Biochemist: One glutamate on this target meets an arginine, a leucine and a tyrosine of the binder all at once. The target is a bacterial addiction module antidote protein of the HigA family, and the binder is a 74-residue helical minibinder.

Target: MRKTAKRRPPVHPGEILREEFMKGRDLSAYALSKGLGVPAPRVNDLINEKRGLSPDTARRLAAYFGNSVEFWMGLQADYEIELERDKCSDEELHAIVNAPSG

Starting binder: MEELLKEQVEKMKEVYEEFREYMAEGRDKEETFYLVLGKARKVFKEVPEEVAKAPEFNNALAAALKAIYSSLYQ

Folding the sequences together gives this model.
């Protein structure tokens, strides 16, 4: 049972790519796929939130947009962490026995 | 163009600082997130294409977005 009542859905890195990097530039998925050197379905699946952001795609996005791979991978990591918080309640975690102190 | 780029980079950094100020005031986290995200998007929409492509601006944008989005999980 979840302890906290109202959490918004975790933010997928594809939403950030679509809304913050593509929309303001009028950049289509096709144009981005050409710029990244990847097949268009790979970009479409990412921005439609059907696929996670891989390290390969993150490196290409960083090069294309002029930012860091750590930014993109950090978005994916945050998303995965928050997905797990939605799946596992605090009660389940409290049941886990702490590691023995050596 | 260099002076315009510097100006717009500073505007984006100011969006992050405003976020920090609102959070320090104890304002609602989710409302502050959407307010400040909207400001970041406005700065981006108002810059010329050559600024929007510049690495300095995109690093400032990325830093602001990372901080803003990460705050939702704190």
């Amino acid at each position: 049972m979840r302890k906290t009542a109202k959490r918004r859905p975790p933010v997928h890195p594809g939403e950030i790519l679509r809304e913050e990097f593509m929309k303001g530039r009028d950049l289509s998925a096709y144009a981005l796929s050409k710029g990244l050197g990847v097949p268009a379905p790979r970009v479409n699946d990412l921005i439609n939130e059907k696929r996670g952001l891989s390290p390969d795609t993150a490196r290409r996005l960083a090069a294309y947009f002029g930012n860091s791979v750590e930014f993109w991978m950090g978005l994916q990591a945050d998303y995965e962490i928050e997905l797990e918080r939605d799946k596992c309640s605090d009660e389940e975690l409290h049941a886990i026995v702490n590691a023995p102190s050596g | 163009m260099e002076e315009l780029l510097k100006e717009q980079v500073e505007k984006m950094k100011e969006v992050y600082e405003e976020f920090r100020e609102y959070m320090a005031e104890g304002r609602d986290k989710e409302e502050t997130f959407y307010l400040v995200l909207g400001k970041a998007r406005k700065v981006f929409k108002e810059v010329p294409e050559e600024v929007a492509k510049a690495p300095e601006f995109n690093n400032a944008l990325a830093a602001a977005l990372k901080a803003i989005y990460s705050s939702l999980y704190q």

Structural biologist: That is the target's Glu20, and its binder partners are Arg41 on helix 2 and Leu65 and Tyr69 on helix 4. All structures and binding changes here are computed by a predictive model, not measured.

Biochemist: What happens with L65K in the binder?

Structural biologist: Leu65 rests against the target's Glu20 and Phe21. Lysine is predicted to weaken binding, so the parent sequence, our best so far, is unchanged. No reliable pose emerges, perhaps because a charge is costly to bury beside an aromatic ring.

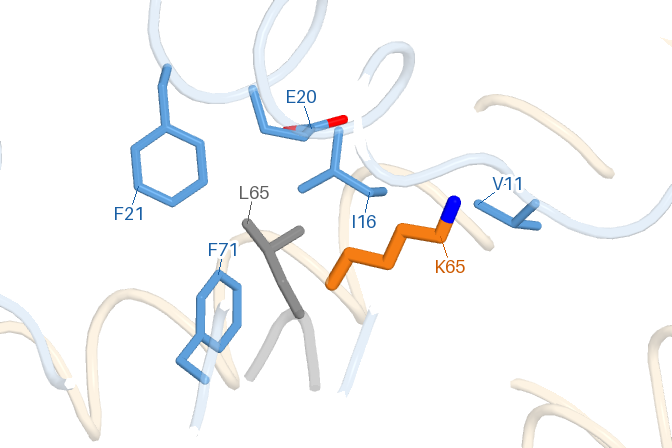
L65K near target Ile16, Glu20 and Phe21, with the old side chain gray, the new one orange and target residues blue. Dashes in these pictures mark polar contacts in a single prediction; the text goes by what most predictions agree on, which may be fewer bonds.

Biochemist: And A62S, a turn earlier on helix 4?

Structural biologist: Ala62 lies against the target's Asn67 and Phe71. Serine is predicted to strengthen binding greatly and enters the parent sequence. It keeps the ring contact and hydrogen bonds to Asn67, so the hydroxyl probably satisfies a polar neighbor while adding little bulk.

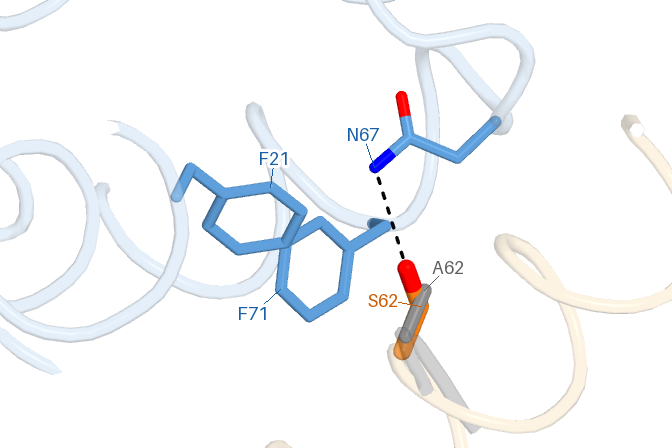
A62S beside target Phe21, Asn67 and Phe71.

Biochemist: What about L37R with R41Q, on helix 2?

Structural biologist: Leu37 grazes the target's Glu20, while Arg41 forms a salt bridge with it. The pair is computed to be strongly unfavorable and is dropped. Arg37 bridges to the target's Glu15 and Glu20, and Gln41 hydrogen bonds to its Glu19 backbone. These contacts may not replace the original bridge, though the two effects aren't separated.

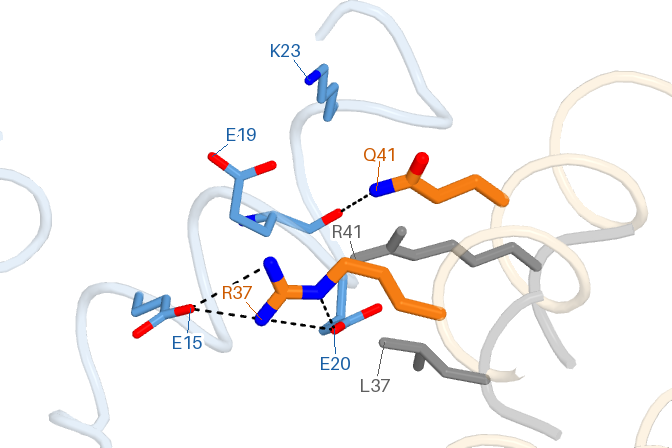
L37R and R41Q with target Glu15, Glu19, Glu20 and Lys23.

Biochemist: How do N59Q and Y73R fare together?

Structural biologist: On helix 4, Asn59 skims the target's loop from Gly66 to Ser68. Tyr73 contacts the target's Pro10 and Glu82 and hydrogen bonds to its Val11 backbone. This design is expected to reduce affinity sharply, so the parent sequence stays. Its placement is uncertain, and neither substitution can be blamed alone.

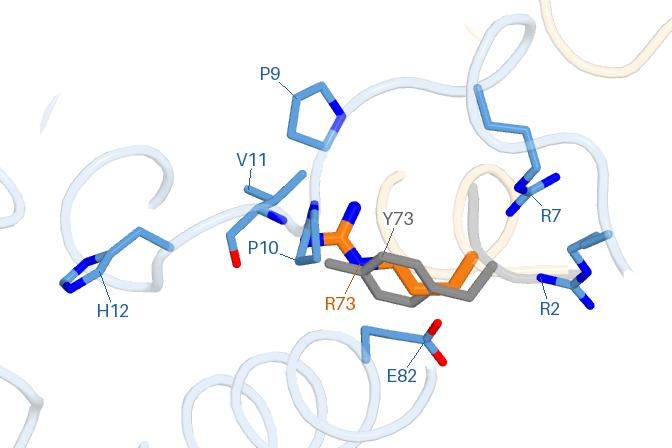
Y73R, with the variant laid onto the earlier design's pose, near target Pro10, Val11 and Glu82.

Biochemist: What does R41K do by itself?

Structural biologist: Arg41 pairs with the target's Glu20. Lysine is predicted to weaken binding greatly, so arginine remains. There is no dependable pose to inspect, but charge alone seems insufficient. Arginine's reach and its flat guanidinium group, which can give a carboxylate two hydrogen bonds, probably matter.

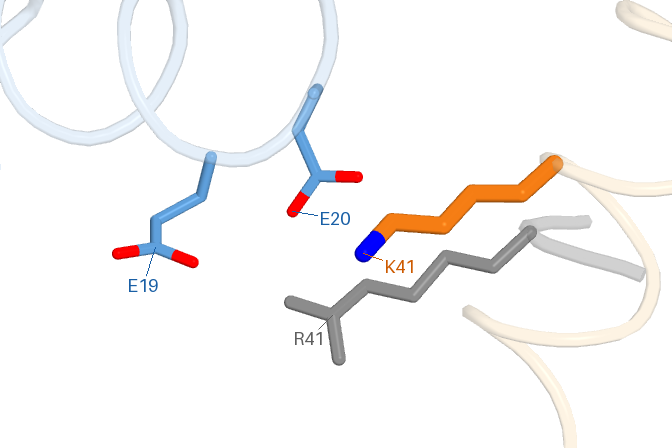
R41K beside target Glu19 and Glu20.

Biochemist: And K13R with A52Q?

Structural biologist: Lys13, on helix 1, has no consistent target contact, while Ala52, on helix 3, hydrogen bonds through its backbone to the target's Arg25. The combination is computed to be favorable, and both join the parent sequence. Gln52 keeps that backbone bond and Arg13 gains no steady partner, so the contacts don't explain the gain or show which substitution supplies it.

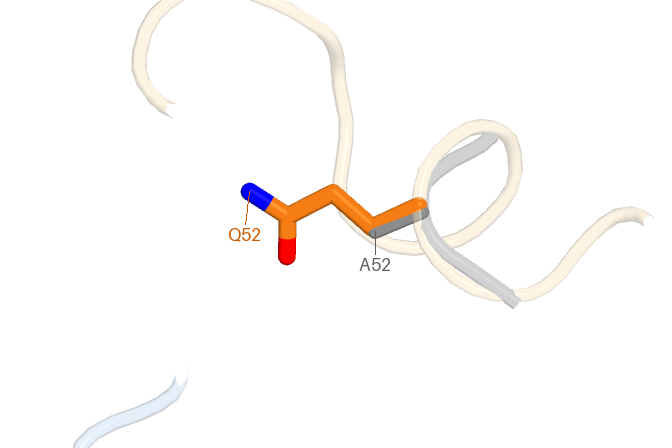
A52Q, with no target residue close enough to be drawn.

Biochemist: What about E30M, on helix 2?

Structural biologist: Glu30 only brushes the target's Arg8 in this parent sequence. Methionine is predicted to be neutral and isn't adopted. It lies against Arg8, possibly trading a loose electrostatic attraction for packing of similar worth.

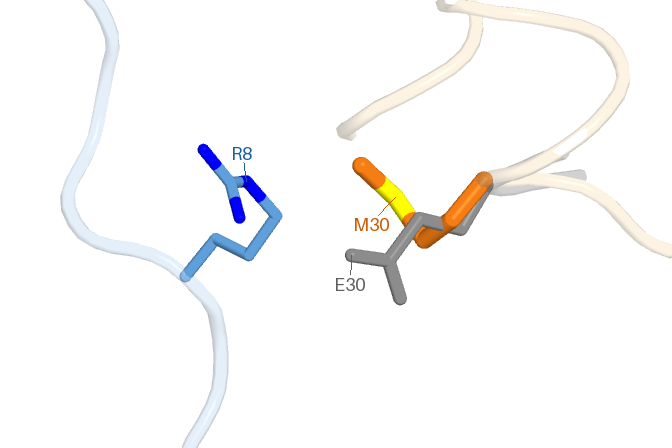
E30M next to target Arg8.

Biochemist: How does K66E, on helix 4, compare?

Structural biologist: Lys66 leans on the target's Phe71 and forms a salt bridge with its Asp78. Glutamate is expected to reduce affinity substantially and is left out. The binder takes a different pose, where Glu66 still touches Phe71 but hydrogen bonds to the target's Ser68. Turning attraction to Asp78 into repulsion is a likely cause.

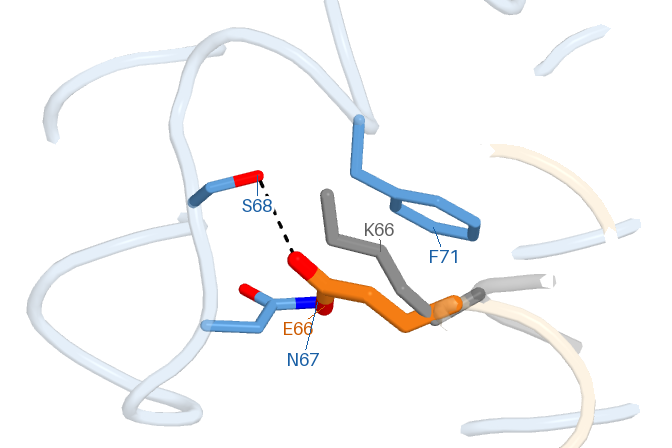
K66E, with the old binder laid onto the new pose, near target Asn67, Ser68 and Phe71.

Biochemist: Suppose L65Q comes with Y73L?

Structural biologist: Leu65 covers the target's Glu20 and Phe21, and Tyr73 meets its Pro10, Val11 and Glu82. The design is predicted to be highly deleterious and goes no further. It cannot be placed with confidence. A polar amide may suit Phe21 poorly, and leucine lacks tyrosine's hydroxyl, but their shares of the loss are unknown.

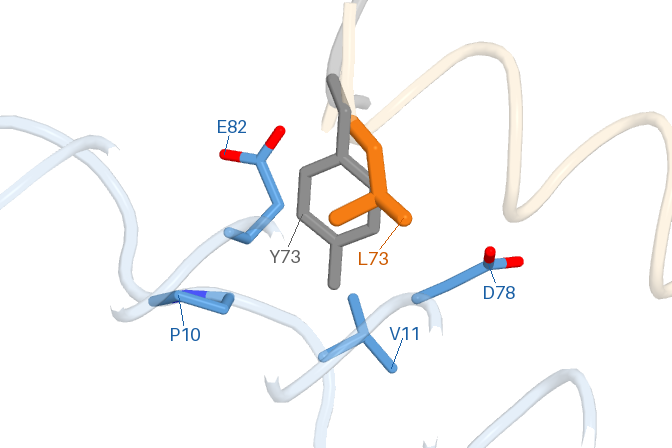
Y73L among target Pro10, Val11, Asp78 and Glu82.

Biochemist: What comes of F19H, on helix 1?

Structural biologist: The binder's Phe19 makes no lasting contact with the target. Histidine is expected to enhance affinity and is carried forward. It has no regular target partner either, so the contacts offer no explanation. An effect on how the binder's own helices sit together is only a guess.

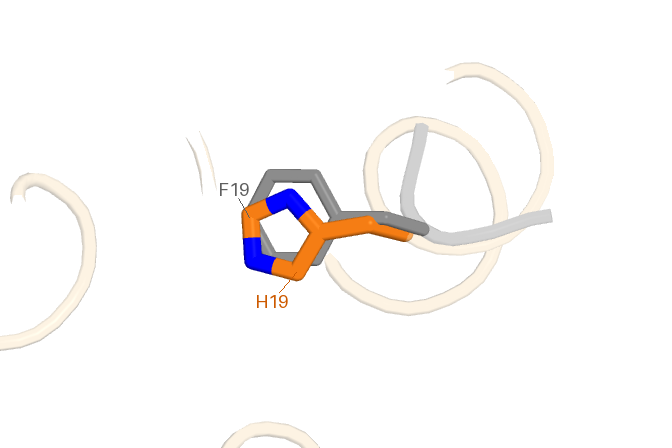
F19H, with no target residue near enough to appear.

Biochemist: And S62K?

Structural biologist: Ser62 hydrogen bonds to the target's Asn67 and touches its Phe71. Lysine is computed to be very unfavorable, so serine stays. The pose shifts, with Lys62 lying along the target's Phe71, Gly74 and Leu75 and bridging to Asp78. Meanwhile, the binder's Phe44 and Gln52 both let go of the target's Arg25. The long side chain apparently fits only at the expense of contacts elsewhere.

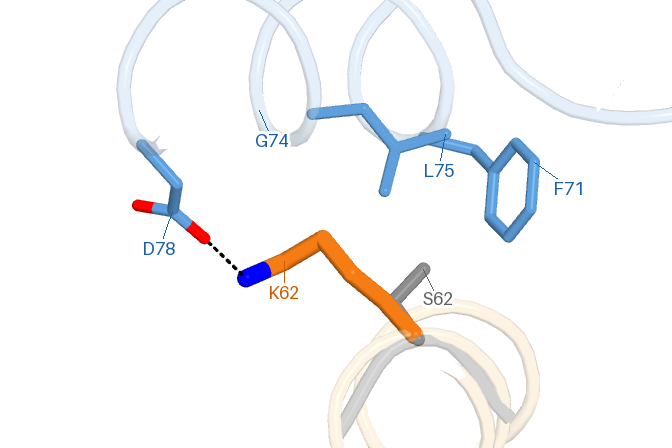
S62K, with the old binder laid onto the new pose, near target Phe71, Gly74, Leu75 and Asp78.

Biochemist: What about S62I at the same position?

Structural biologist: The serine's target partners are again Asn67 and Phe71. Isoleucine is predicted to weaken binding markedly and isn't kept. It touches Phe71 but loses the hydrogen bond, and the shifted binder again gives up its Phe44 and Gln52 contacts. A branched, nonpolar side chain probably crowds a spot suited to a small one.

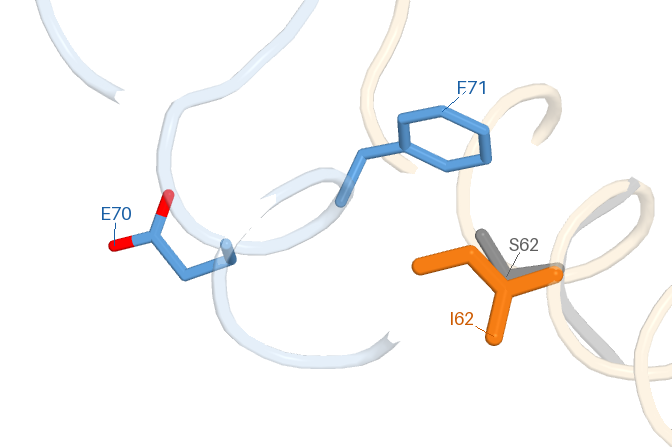
S62I, with the old binder laid onto the new pose, beside target Glu70 and Phe71.

Biochemist: How does the design with L37K and S62M do?

Structural biologist: Leu37 sits at the fringe of the target's Glu20, and Ser62 engages its Asn67 and Phe71. The pair is expected to reduce affinity greatly, leaving the parent sequence as it is. No trustworthy pose results. Crowding by methionine would fit the other substitutions at 62, although Lys37 may contribute.

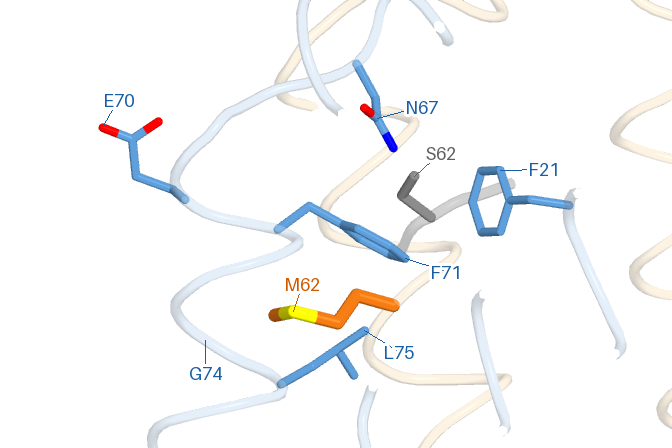
S62M near target Phe21, Asn67, Phe71 and Leu75.

Biochemist: And S62N together with L72Y?

Structural biologist: Ser62 adjoins the target's Asn67 and Phe71, while Leu72, near the end of helix 4, rests on its Arg8. This design is predicted to be strongly deleterious and is set aside. Its binding geometry is unresolved. Even polar asparagine may be too large at 62, but the tyrosine could also be responsible.

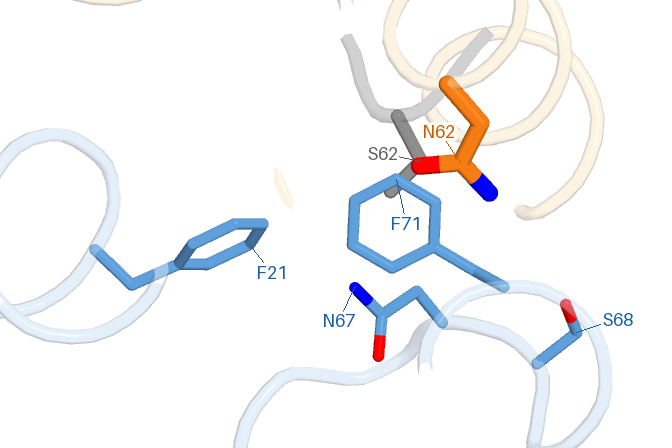
S62N among target Phe21, Asn67, Ser68 and Phe71.

Biochemist: What does N58E do, early in helix 4?

Structural biologist: Asn58 hydrogen bonds to the target's Arg25 and to the backbone of its Phe65. Glutamate is computed to be highly unfavorable, so asparagine is retained. With no convincing pose, the reason is tentative: glutamate might attract the arginine, but it is longer and cannot donate a hydrogen bond as an amide does.

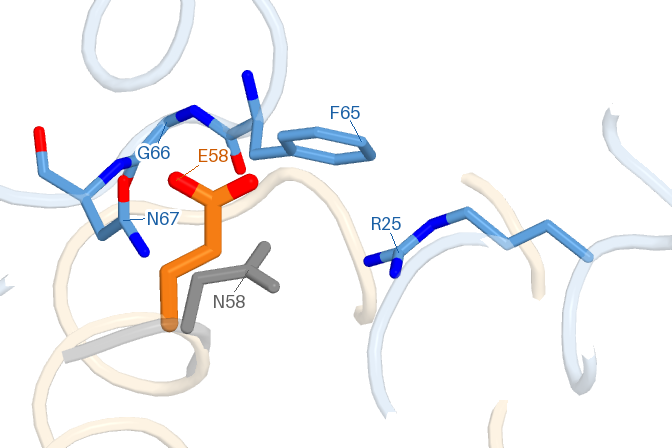
N58E, with the variant laid onto the earlier design's pose, near target Arg25, Phe65, Gly66 and Asn67.

Biochemist: How about L65V?

Structural biologist: The binder's Leu65 sits against the target's Glu20 and Phe21. Valine is predicted to leave binding about the same, and the parent sequence keeps leucine. Val65 touches only Glu20, but the binder's Leu61 now reaches Phe21 and its Leu37 settles against Glu20. Those neighbors seem to compensate for the smaller nonpolar side chain.

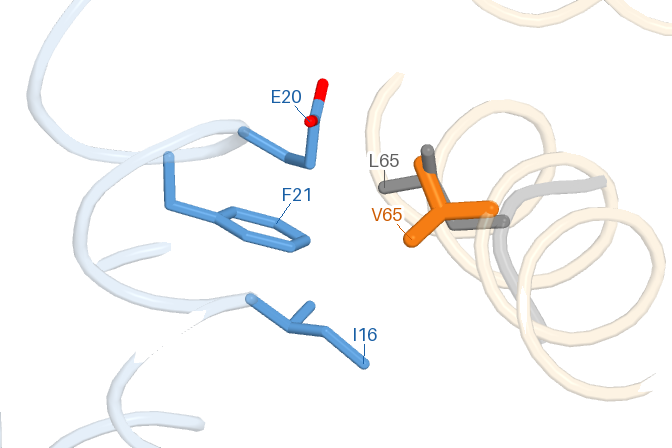
L65V beside target Ile16, Glu20 and Phe21.

Biochemist: And Y73N alone?

Structural biologist: Tyr73 lies on the target's Pro10 and Glu82 and bonds to its Val11 backbone. Asparagine is computed to be neutral and isn't carried forward. It keeps only the Glu82 contact. The binder's Leu72 picks up the target's Val11, while its Gln52 loses the bond to the target's Arg25. Despite its contacts, the tyrosine appears dispensable.

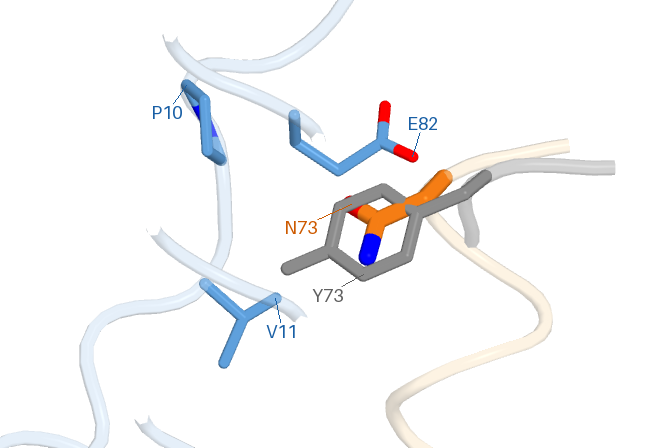
Y73N with target Pro10, Val11 and Glu82.

Biochemist: What happens with L37Y plus P55H?

Structural biologist: Leu37 lightly touches the target's Glu20, and Pro55, at the start of helix 4, grazes its Gly66. The pair is predicted to weaken binding considerably, and neither is kept. Tyr37 lies against Glu20 and hydrogen bonds to it, and His55 meets Gly66, so the contacts don't account for the loss. Tyrosine might compete with Glu20's other partners, or proline might help shape the start of the helix.

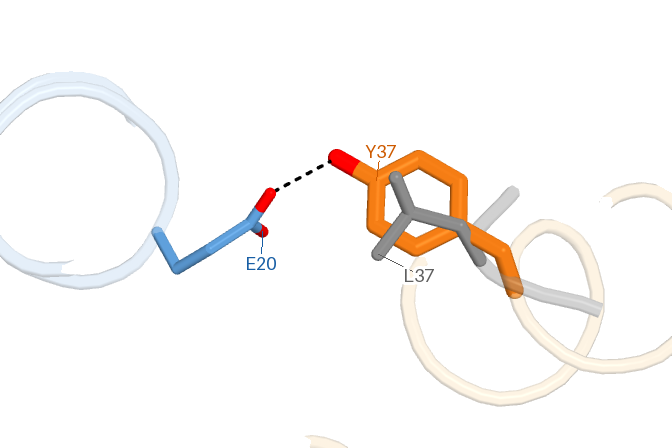
L37Y next to target Glu20.

Biochemist: Which design comes out best overall?

Structural biologist: The one carrying K13R, F19H, A52Q and A62S. It has a confidently modelled interface and is predicted to bind much more strongly than the starting binder.

Its sequence: MEELLKEQVEKMREVYEEHREYMAEGRDKEETFYLVLGKARKVFKEVPEEVQKAPEFNNALSAALKAIYSSLYQ

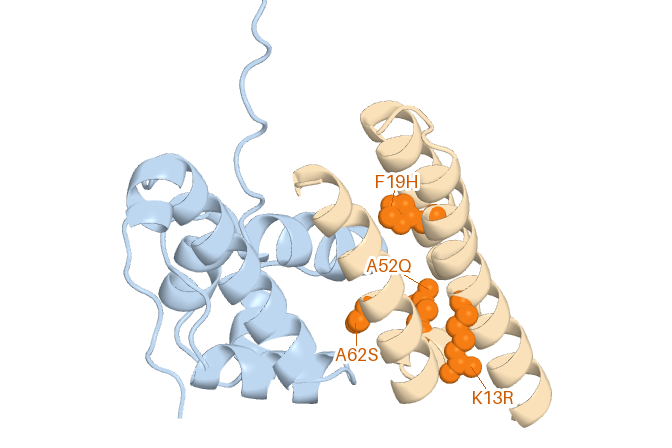
The whole final complex, with the target pale blue, the binder pale orange and the side chains of K13R, F19H, A52Q and A62S as orange spheres.

Biochemist: So what does this target want from a binder?

Structural biologist: The predictions favor an interface carried by binder helix 4, with support from helix 2. At binder position 62 they favor serine, small enough to sit against the target's Phe71 while bonding to its Asn67. They also favor Arg41 opposite the target's Glu20, Lys66 opposite its Asp78, and Asn58 between its Arg25 and its Phe65 backbone. Binder position 65 suits a nonpolar side chain, either leucine or valine.

The binder's Phe44, against the target's Gly24 and Arg25, and its Tyr69, bonded to Glu20, also line the interface, though no substitution tests them. The binder's edge looks more forgiving, accepting methionine at 30 or asparagine at 73. His19 and the pairing of Arg13 with Gln52 are favored in the binder for reasons the contacts don't reveal.

The predictions argue against bulk at 62, lysine at 41 or 65, and glutamate at 58 or 66. They also caution against judging a substitution by the salt bridge or hydrogen bond it adds, since a new contact can come at the cost of those already holding the binder in place.